A phenylalanine flanked by glutamine and cysteine marks a loop near the start of the target, an archaeal type II toxin-antitoxin system MqsA family antitoxin. The sequence used here may be just one domain of that protein.

Target: MQEKCQFCGGVVNNKTVSLDLWKKEKLYVFKNVPAKVCEQCGEKYFSSKIYGIIDKLLKEKSKPGETIVVPVISLKKFADEAEAIN

Starting antibody Fv: VH: EVQLQESGPGLAKPSQTLSLTCSVTGSSITSSNWNWIRKFPGNKLEYMGYIFSNGRTYYNPSLKSQISITRDTSKNHYYLQLNSVTTEDTATYYCARTDQLQLIAGVWGTGTTVTVSS VL: DIVLTQSPASLPVSLGQRATISCRASKSVKALGLNLLHWYQQKPGQPPKPLIYLASHLESGVPARFSGSGSGTDFTLNIHPVEEEDAATYYCQHTLVGTQTFGGGTKLEIK

Folding the sequences together gives this model.
């Protein structure tokens, strides 16, 4: 018997996902998370244990296993060039 | 931070169409699921429906013939339309965002009260 | 389809004591291995605030004196010790697909 999505009623499938969470201007990336994913709307469901693990890790500011570098580029210094290009 | 604010007419007459707007700041309405909930006099809450990030809708079956939820992604607004209202539709209307992780309405607007009377 | 019955409707409690609020569903609200039952707090003039999701998981920023338990049809919200700021109306909600309903509310009053 296939399990149904609790938002749209679509079919859910077991997958391993990456979960990107913004919390108070910080980006947390959780990799290799087992999930049930609705193929119709994309909603993700985790086991109760995994919800608990994620909540704990976010509260305790756990040390990450790796970090990534994300470039931040401001277009402010190019504002005059952007207008001139018109 | 994501913020939601409802706006509406305050007063409507029976048989009219009620139209409400939820203005969203701090997040794109295409990135989550967006809900309408109302609170009746007597403090009962009713879940009305939602619009998915992809634009699909779900409506409470008890309202299906009356309700429409739409959005304008360029304004970052979503809307509630309720047709043929009666005095029983007098309520405080809330918009709310579904929390991506927790599957619950995590962020709510402040609410707008609509009175339906002759 | 699924009726959530909260008890009691009104709950007077002394500061420092335990408040226990029951939510009973007419049918199981368990799906996908999850209890799709949630708790909200609402104070006058404010929107509902989520407290507990998926029966037992404490929402971020909610004090540890709040806890939730139960499975299937029978669920409980506990507040211990009760503090003055806990005076509010508490709602359970289920999010099982097909119908989504709220309980009738429990008004917690500090005596």
């Amino acid at each position: 018997m296939q399990e149904k999505c609790q938002f749209c009623g679509g079919v859910v499938n077991n997958k391993t996902v990456s979960l990107d969470l913004w919390k108070k201007e910080k980006l947390y990336v959780f990799k290799n998370v087992p999930a049930k994913v609705c193929e119709q709307c994309g909603e993700k469901y985790f086991s109760s244990k995994i919800y608990g693990i994620i909540d704990k890790l976010l509260k305790e500011k756990s040390k990450p296993g790796e970090t990534i570098v994300v470039p931040v580029i401001s277009l402010k210094k190019f504002a005059d060039e952007a207008e001139a290009i018109n | 931070e994501v913020q939601l604010q409802e706006s509406g007419p305050g007063l409507a007459k029976p048989s009219q169409t009620l139209s409400l707007t939820c203005s969203v700041t701090g997040s794109s309405i295409t990135s989550s699921n967006w809900n309408w909930i109302r609170k009746f006099p007597g403090n009962k809450l009713e879940y009305m429906g939602y619009i998915f990030s992809n634009g699909r809708t779900y409506y409470n079956p008890s309202l299906k013939s009356q309700i429409s939820i739409t959005r304008d992604t360029s304004k970052n607004h979503y809307y509630l339309q309720l047709n043929s209202v009666t005095t029983e539709d007098t309520a405080t209307y809330y918009c709310a965002r579904t929390d991506q992780l927790q599957l619950i309405a995590g962020v709510w607007g402040t609410g707008t009260t609509v009175t339906v009377s002759s | 389809d699924i009726v959530l019955t909260q008890s009691p409707a009104s709950l007077p409690v002394s500061l420092g004591q335990r408040a226990t609020i029951s939510c009973r569903a007419s049918k199981s609200v368990k799906a996908l291995g999850l209890n799709l039952l949630h708790w909200y707090q609402q104070k006058p003039g404010q929107p509902p605030k989520p407290l507990i999701y998926l029966a037992s998981h404490l929402e971020s920023g909610v004090p540890a004196r709040f806890s939730g338990s139960g499975s299937g049809t029978d669920f409980t919200l506990n507040i211990h010790p009760v503090e003055e700021e806990d005076a509010a109306t508490y709602y359970c909600q289920h999010t099982l697909v097909g119908t989504q309903t709220f309980g009738g509310g429990t008004k917690l009053e500090i005596k």

All structures and effects on binding described here are computed, drawn from a model's assessment of the interface rather than from measurement. Binder residues carry the label VH or VL and are numbered sequentially along each chain; unlabelled residues belong to the target.

## Design 1: VH 33 and VH 100

The starting Fv has no reliably modelled position on the target, so VH Asn33 in CDR-H1 and VH Gln100 in CDR-H3 have no assignable contacts. True or false: VH N33L with VH Q100R would favor binding.

Prediction: True, and both changes are carried forward. VH Leu33 rests against Phe7, and VH Arg100 forms a salt bridge with Glu43. A nonpolar partner for the ring and a positive charge for the acid plausibly settle the complex, though their contributions cannot be separated.

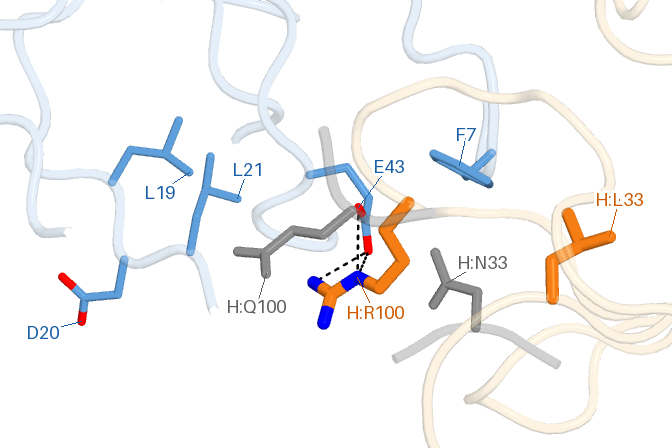
VH Q100R and VH N33L near Phe7 and Glu43, with old side chains gray, new ones orange and target residues blue. Here and below, any dashes link polar atoms that lie close in one sampled model; the text goes by what most predictions agree on, which may be fewer bonds.

## Design 2: VL 34 and VL 96

VL Leu34 in CDR-L1 lies against Tyr45, Ser47, Ser48 and Tyr51, while VL Leu96 in CDR-L3 grazes Gln6. What is the consequence of VL L34Y with VL L96Q for target engagement?

Prediction: Probably much weaker engagement, so the pair is dropped. The binder can no longer be placed with confidence. Tyrosine may be too large for leucine's space, but either change could be responsible.

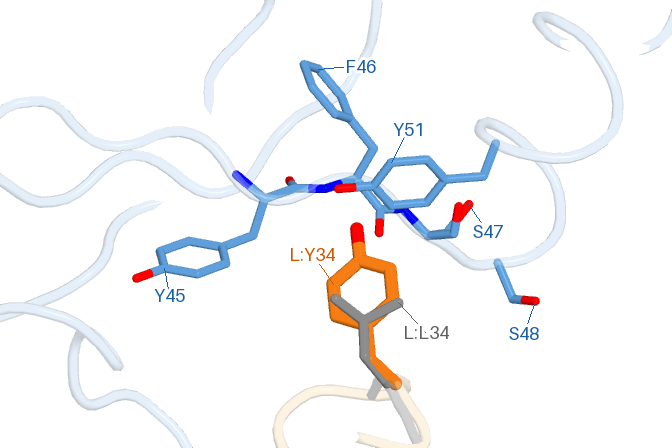
VL L34Y, overlaid on the earlier design's pose, beside Tyr45, Ser47, Ser48 and Tyr51.

## Design 3: VL 32 and VL 58

VL Leu32 in CDR-L1 touches Glu3, Val12, Lys36 and Tyr45, and its backbone hydrogen-bonds to Lys36. VL Leu58 in CDR-L2 just reaches Asp55. Does VL L32W with VL L58N sacrifice binding strength?

Prediction: Yes, a great deal, and neither change is kept. No dependable arrangement of the complex emerges. Crowding by tryptophan's double ring is a reasonable suspicion, though it is not tested alone.

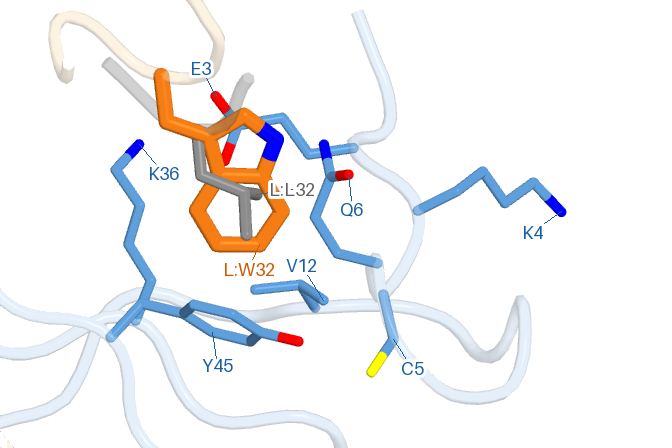
VL L32W with Glu3, Val12, Lys36 and Tyr45.

## Design 4: VH 101 and VL 57

VH Leu101 in CDR-H3 contacts Leu19, Leu21 and Phe46, with a backbone hydrogen bond to Tyr51. VL His57 in CDR-L2 hydrogen-bonds to Ser48 and touches Tyr51. Will the target be bound less tightly after VH L101F and VL H57F?

Prediction: No, more tightly, and both are adopted. VH Phe101 keeps leucine's contacts and adds packing against Tyr51 and Ile54. VL Phe57 leaves Ser48 to lie along the helix at Tyr51, Gly52 and Asp55. Broader nonpolar coverage seems to outweigh the lost hydrogen bonds, including that of VL Leu32 to Lys36.

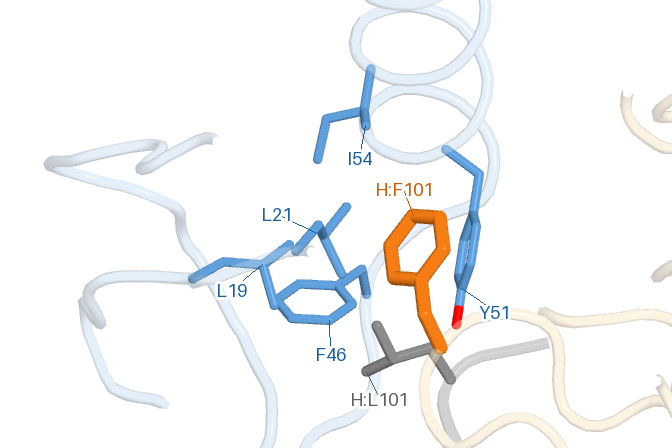
VH L101F among Leu19, Leu21, Phe46, Tyr51 and Ile54.

## Design 5: VL 34

VL Leu34 now sits against Ser48 and Tyr51. Is the VL L34I variant worse at binding than the best design so far?

Prediction: No, they're comparable, and leucine stays. Isoleucine retains Tyr51 and trades Ser48 for Ser47, suggesting that an aliphatic side chain of the same size does the same job.

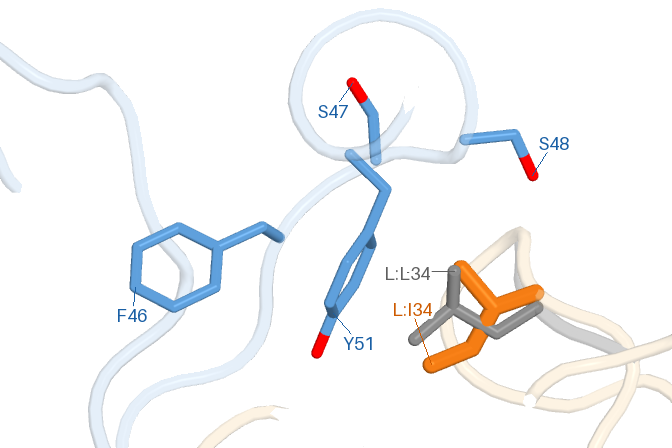
VL L34I beside Ser47, Ser48 and Tyr51.

## Design 6: VH 29

VH Ile29 in CDR-H1 makes no lasting contact with the target. Would VH I29V hurt the binder's grip?

Prediction: No, binding should hold steady; the change is not kept. Valine also has no consistent partner, so the missing carbon probably matters little to the interface.

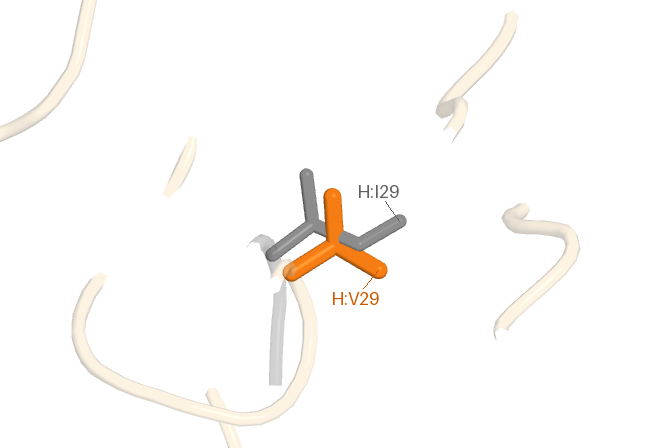
VH I29V, with no target residue close enough to draw.

## Design 7: VL 57 and VL 96

VL Phe57 covers Tyr51, Gly52 and Asp55, and VL Leu96 brushes Gln6. True or false: relative to the best design so far, VL F57K with VL L96Q would favor binding.

Prediction: False; it would disfavor binding, and is discarded. VL Lys57 touches only Tyr51 and forms no salt bridge with Asp55, while VL Gln96 remains marginal. Reduced helix coverage may explain the loss, despite new contacts with Phe7 and Gln6 elsewhere.

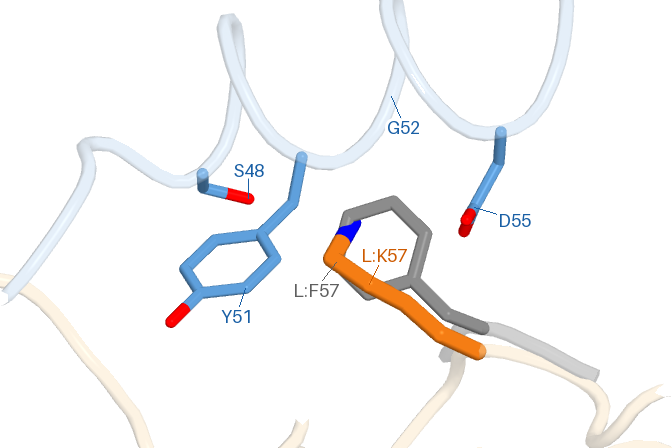
VL F57K near Tyr51, Gly52 and Asp55.

## Design 8: VH 102 and VL 57

VH Gln102 in CDR-H3 skims Lys23, and VL Phe57 still lies along the helix. What does VH Q102S with VL F57A mean for target engagement?

Prediction: Probably weaker engagement, so both are left behind. Neither small side chain holds a stable contact, and VL Leu34 loses Ser48. Removing the ring is the likelier cause, since the glutamine has little contact to lose.

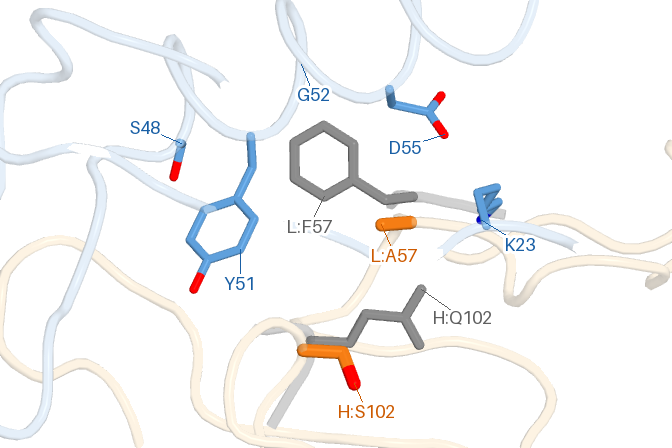
VL F57A and VH Q102S with Lys23, Tyr51, Gly52 and Asp55.

## Design 9: VL 95 and VL 96

In CDR-L3, VL Thr95 and VL Leu96 make only glancing contact with Gln6. Does VL T95M with VL L96A sacrifice binding strength?

Prediction: No, strength improves, and both go forward. VL Met95 reaches Phe7, while VL Ala96 stays at the edge of Gln6. VH Tyr50 gains packing with Phe7, VH Phe52 meets Cys8, and VH Arg56 hydrogen-bonds to Gln40. Methionine's long, flexible side chain may help enclose Phe7, although alanine could share the credit.

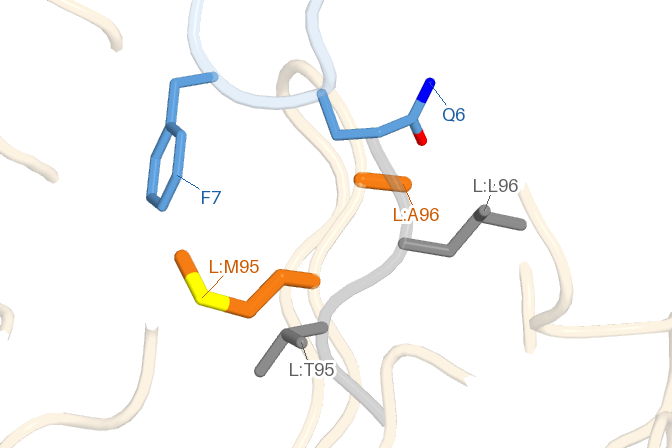
VL T95M and VL L96A beside Gln6 and Phe7.

## Design 10: VH 54

VH Asn54 in CDR-H2 lightly touches Gln40. Will the target be bound less tightly after VH N54Y?

Prediction: No, about equally tightly, and asparagine remains. Tyrosine finds no steady partner. VH Arg56 loses its bond to Gln40 as VH Arg100 adds packing against Glu43, shifts that may cancel.

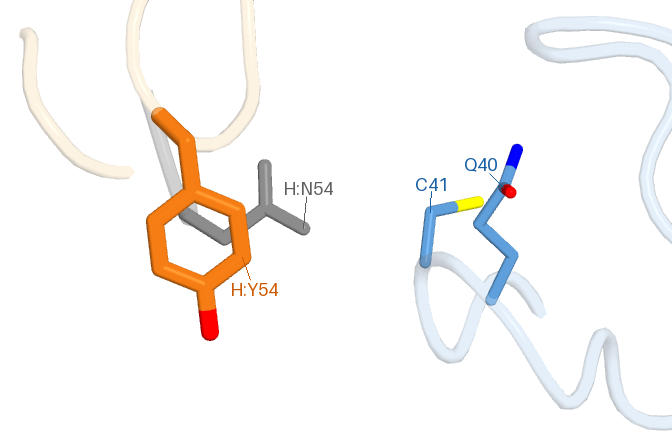
VH N54Y near Gln40 and Cys41.

## Design 11: VL 54 and VL 60

In CDR-L2, VL Leu54 leans on Tyr51 and VL Ser60 scarcely reaches Lys23. Is the variant with VL L54Y and VL S60K worse at binding than the best design so far?

Prediction: Yes, worse, and it is set aside. VL Tyr54 still meets Tyr51, and VL Lys60 only grazes Lys24. Farther away, VH Thr98 loses Phe7 and VL Ala31 loses Gln6, so the larger side chains may shift how the target sits.

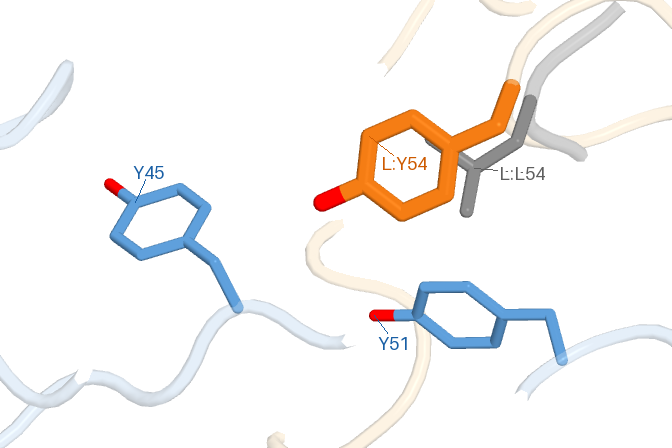
VL L54Y with Tyr45 and Tyr51.

## Design 12: VH 101 and VL 57

VH Phe101 contacts Leu19, Leu21, Phe46, Tyr51 and Ile54, while VL Phe57 spans Tyr51, Gly52 and Asp55. Would VH F101L with VL F57H hurt the binder's grip?

Prediction: Yes, it would weaken binding, so both phenylalanines stay. VH Leu101 misses Ile54, and VL His57 exchanges Gly52 and Asp55 for Ser48. Hydrogen bonds to Ser48 and Lys36 return but apparently do not compensate. This reversal agrees with design 4, again without separating the two positions.

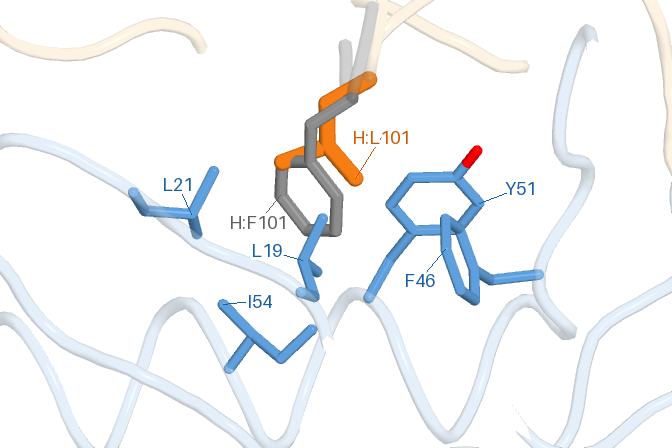
VH F101L among Leu19, Leu21, Phe46, Tyr51 and Ile54.

## Design 13: VL 32

VL Leu32 currently rests on Glu3 and Tyr45. True or false: relative to the best design so far, VL L32I would favor binding.

Prediction: False; binding would be essentially unaffected, and leucine is retained. Isoleucine keeps both partners and adds Gln6, so the exact branching appears unimportant here.

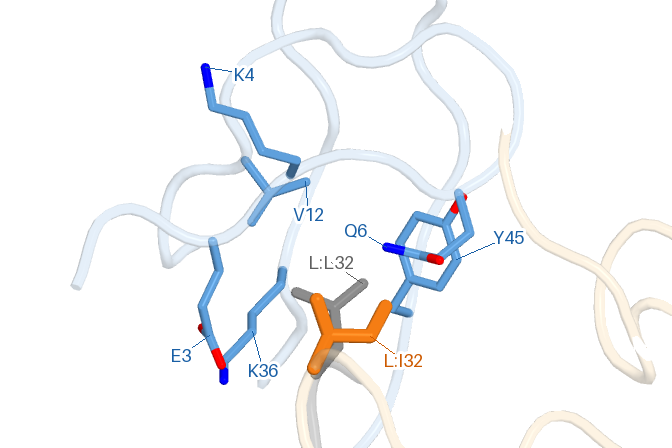
VL L32I beside Glu3, Gln6 and Tyr45.

## Design 14: VL 54 and VL 96

VL Leu54 presses against Tyr51, and VL Ala96 is just within reach of Gln6. How do VL L54H and VL A96Q affect target engagement?

Prediction: Probably weaker engagement; neither is adopted. VL His54 adds a hydrogen bond to Tyr51, while VL Gln96 gains nothing. VL Val97 loses its backbone bond with Gln6 and its contact with Cys8, and VL Leu34 loses Tyr45. The glutamine may disturb CDR-L3, or a ring at VL 54 may fit less well than leucine.

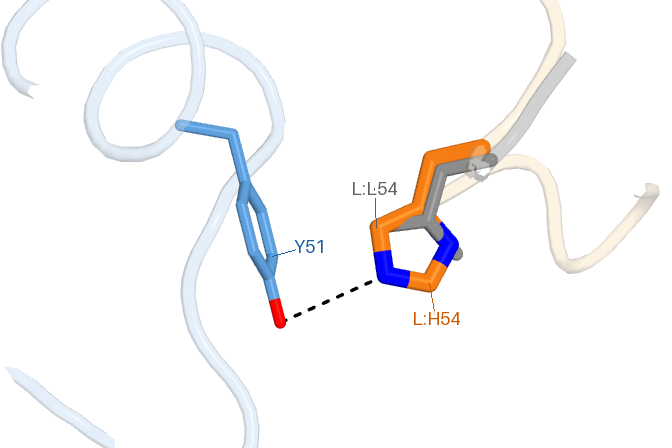
VL L54H next to Tyr51.

## Design 15: VL 32

VL Leu32 still contacts Glu3 and Tyr45. Does VL L32F sacrifice binding strength?

Prediction: No, strength is preserved, though the change is not carried forward. Phenylalanine adds Lys4, Val12, Lys36 and a backbone hydrogen bond to Glu3. VH Tyr58 and VL Val97 both let go of Cys8, which may offset the local gain.

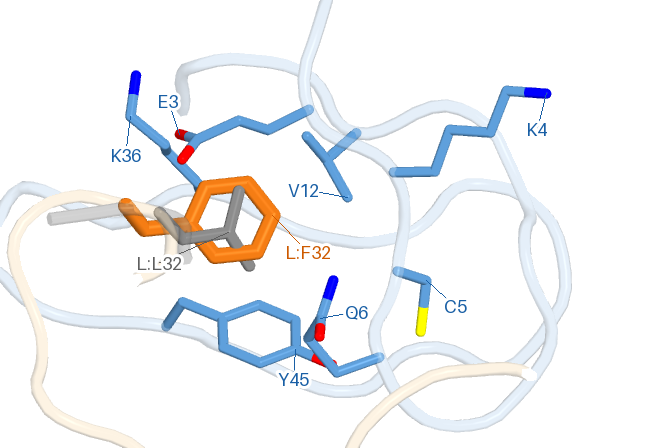
VL L32F with Glu3, Lys4, Val12, Lys36 and Tyr45.

## Design 16: VL 58

VL Leu58 sits at the fringe of Asp55 and Lys59. Will the target be bound less tightly after VL L58Y?

Prediction: No, about as tightly, and leucine stays. Tyrosine makes the same faint contacts, probably because this side chain lies at the rim of the interface.

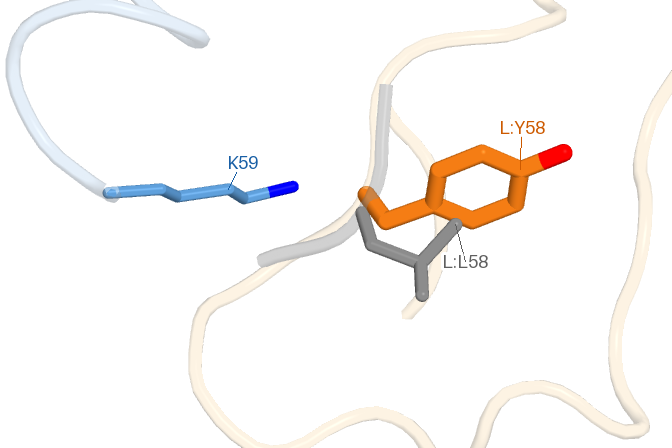
VL L58Y near Lys59.

## Design 17: VH 52

VH Phe52 in CDR-H2 lies against Phe7, Cys8 and Cys41. Is the VH F52L variant worse at binding than the best design so far?

Prediction: No, it's better, and the change is kept. Leucine touches only Cys41, so the contacts do not explain the gain. A smaller side chain might let the target's cysteine-bearing loops settle more comfortably.

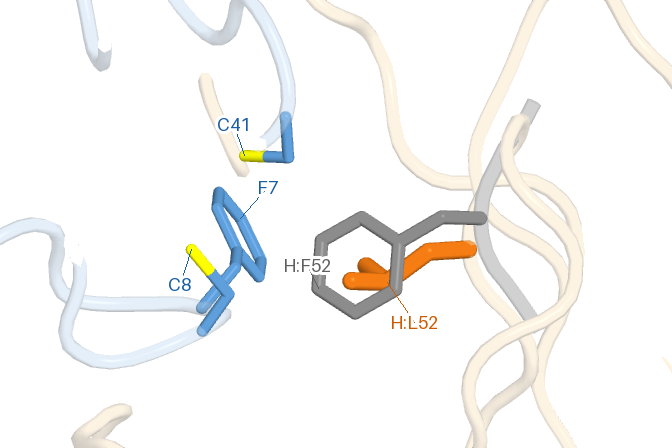
VH F52L beside Phe7, Cys8 and Cys41.

## What the predictions favor

Design 17 is the best overall, with far better predicted binding than the start. It carries VH N33L, F52L, Q100R and L101F, together with VL H57F, T95M and L96A.

Final Fv: VH: EVQLQESGPGLAKPSQTLSLTCSVTGSSITSSLWNWIRKFPGNKLEYMGYILSNGRTYYNPSLKSQISITRDTSKNHYYLQLNSVTTEDTATYYCARTDRFQLIAGVWGTGTTVTVSS VL: DIVLTQSPASLPVSLGQRATISCRASKSVKALGLNLLHWYQQKPGQPPKPLIYLASFLESGVPARFSGSGSGTDFTLNIHPVEEEDAATYYCQHMAVGTQTFGGGTKLEIK

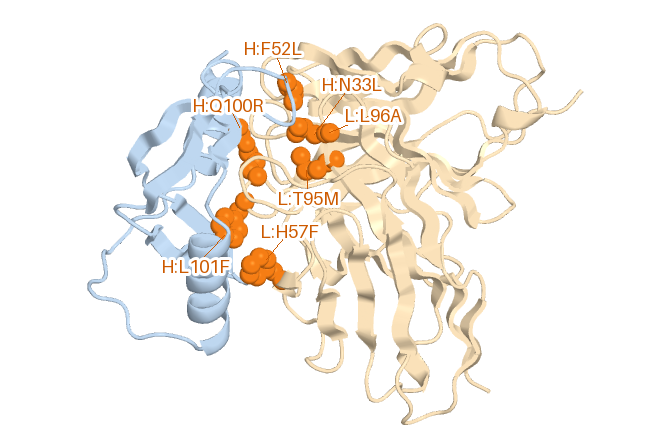
The whole final complex, with the target pale blue, the binder pale orange and side chains that differ from the start as orange spheres.

The predictions favor a binder that covers two largely nonpolar areas. The first is the Phe7 loop, where VH Leu33, VH Tyr50, VH Thr98, VH Leu103, VL Met95 and VL Val97 surround the ring. VH Tyr50, VH Tyr58 and VL Val97 hydrogen-bond to this loop's backbone. Nearby, leucine is preferred to phenylalanine at VH 52, the only gain traced to a single change, and arginines at VH 56 and VH 100 meet Gln40 and Glu43.

The second area is the Tyr51 helix and the neighboring patch of Leu19, Leu21 and Phe46. Here the predictions favor phenylalanines at VH 101 and VL 57 together, supported by leucine at VL 54 and leucine or isoleucine at VL 34. VL 32 accepts leucine, isoleucine or phenylalanine, and the single changes at VH 29, VH 54 and VL 58 make little difference.

The changes to avoid all come in pairs, so individual blame is uncertain. Predicted binding falls in designs with small, polar or charged residues at VL 57, rings at VL 54 or glutamine at VL 96, and it falls furthest in those with tyrosine at VL 34 or tryptophan at VL 32. An added hydrogen bond or contact is no assurance of a predicted gain when packing around Phe7 or Tyr51 is lost along with it.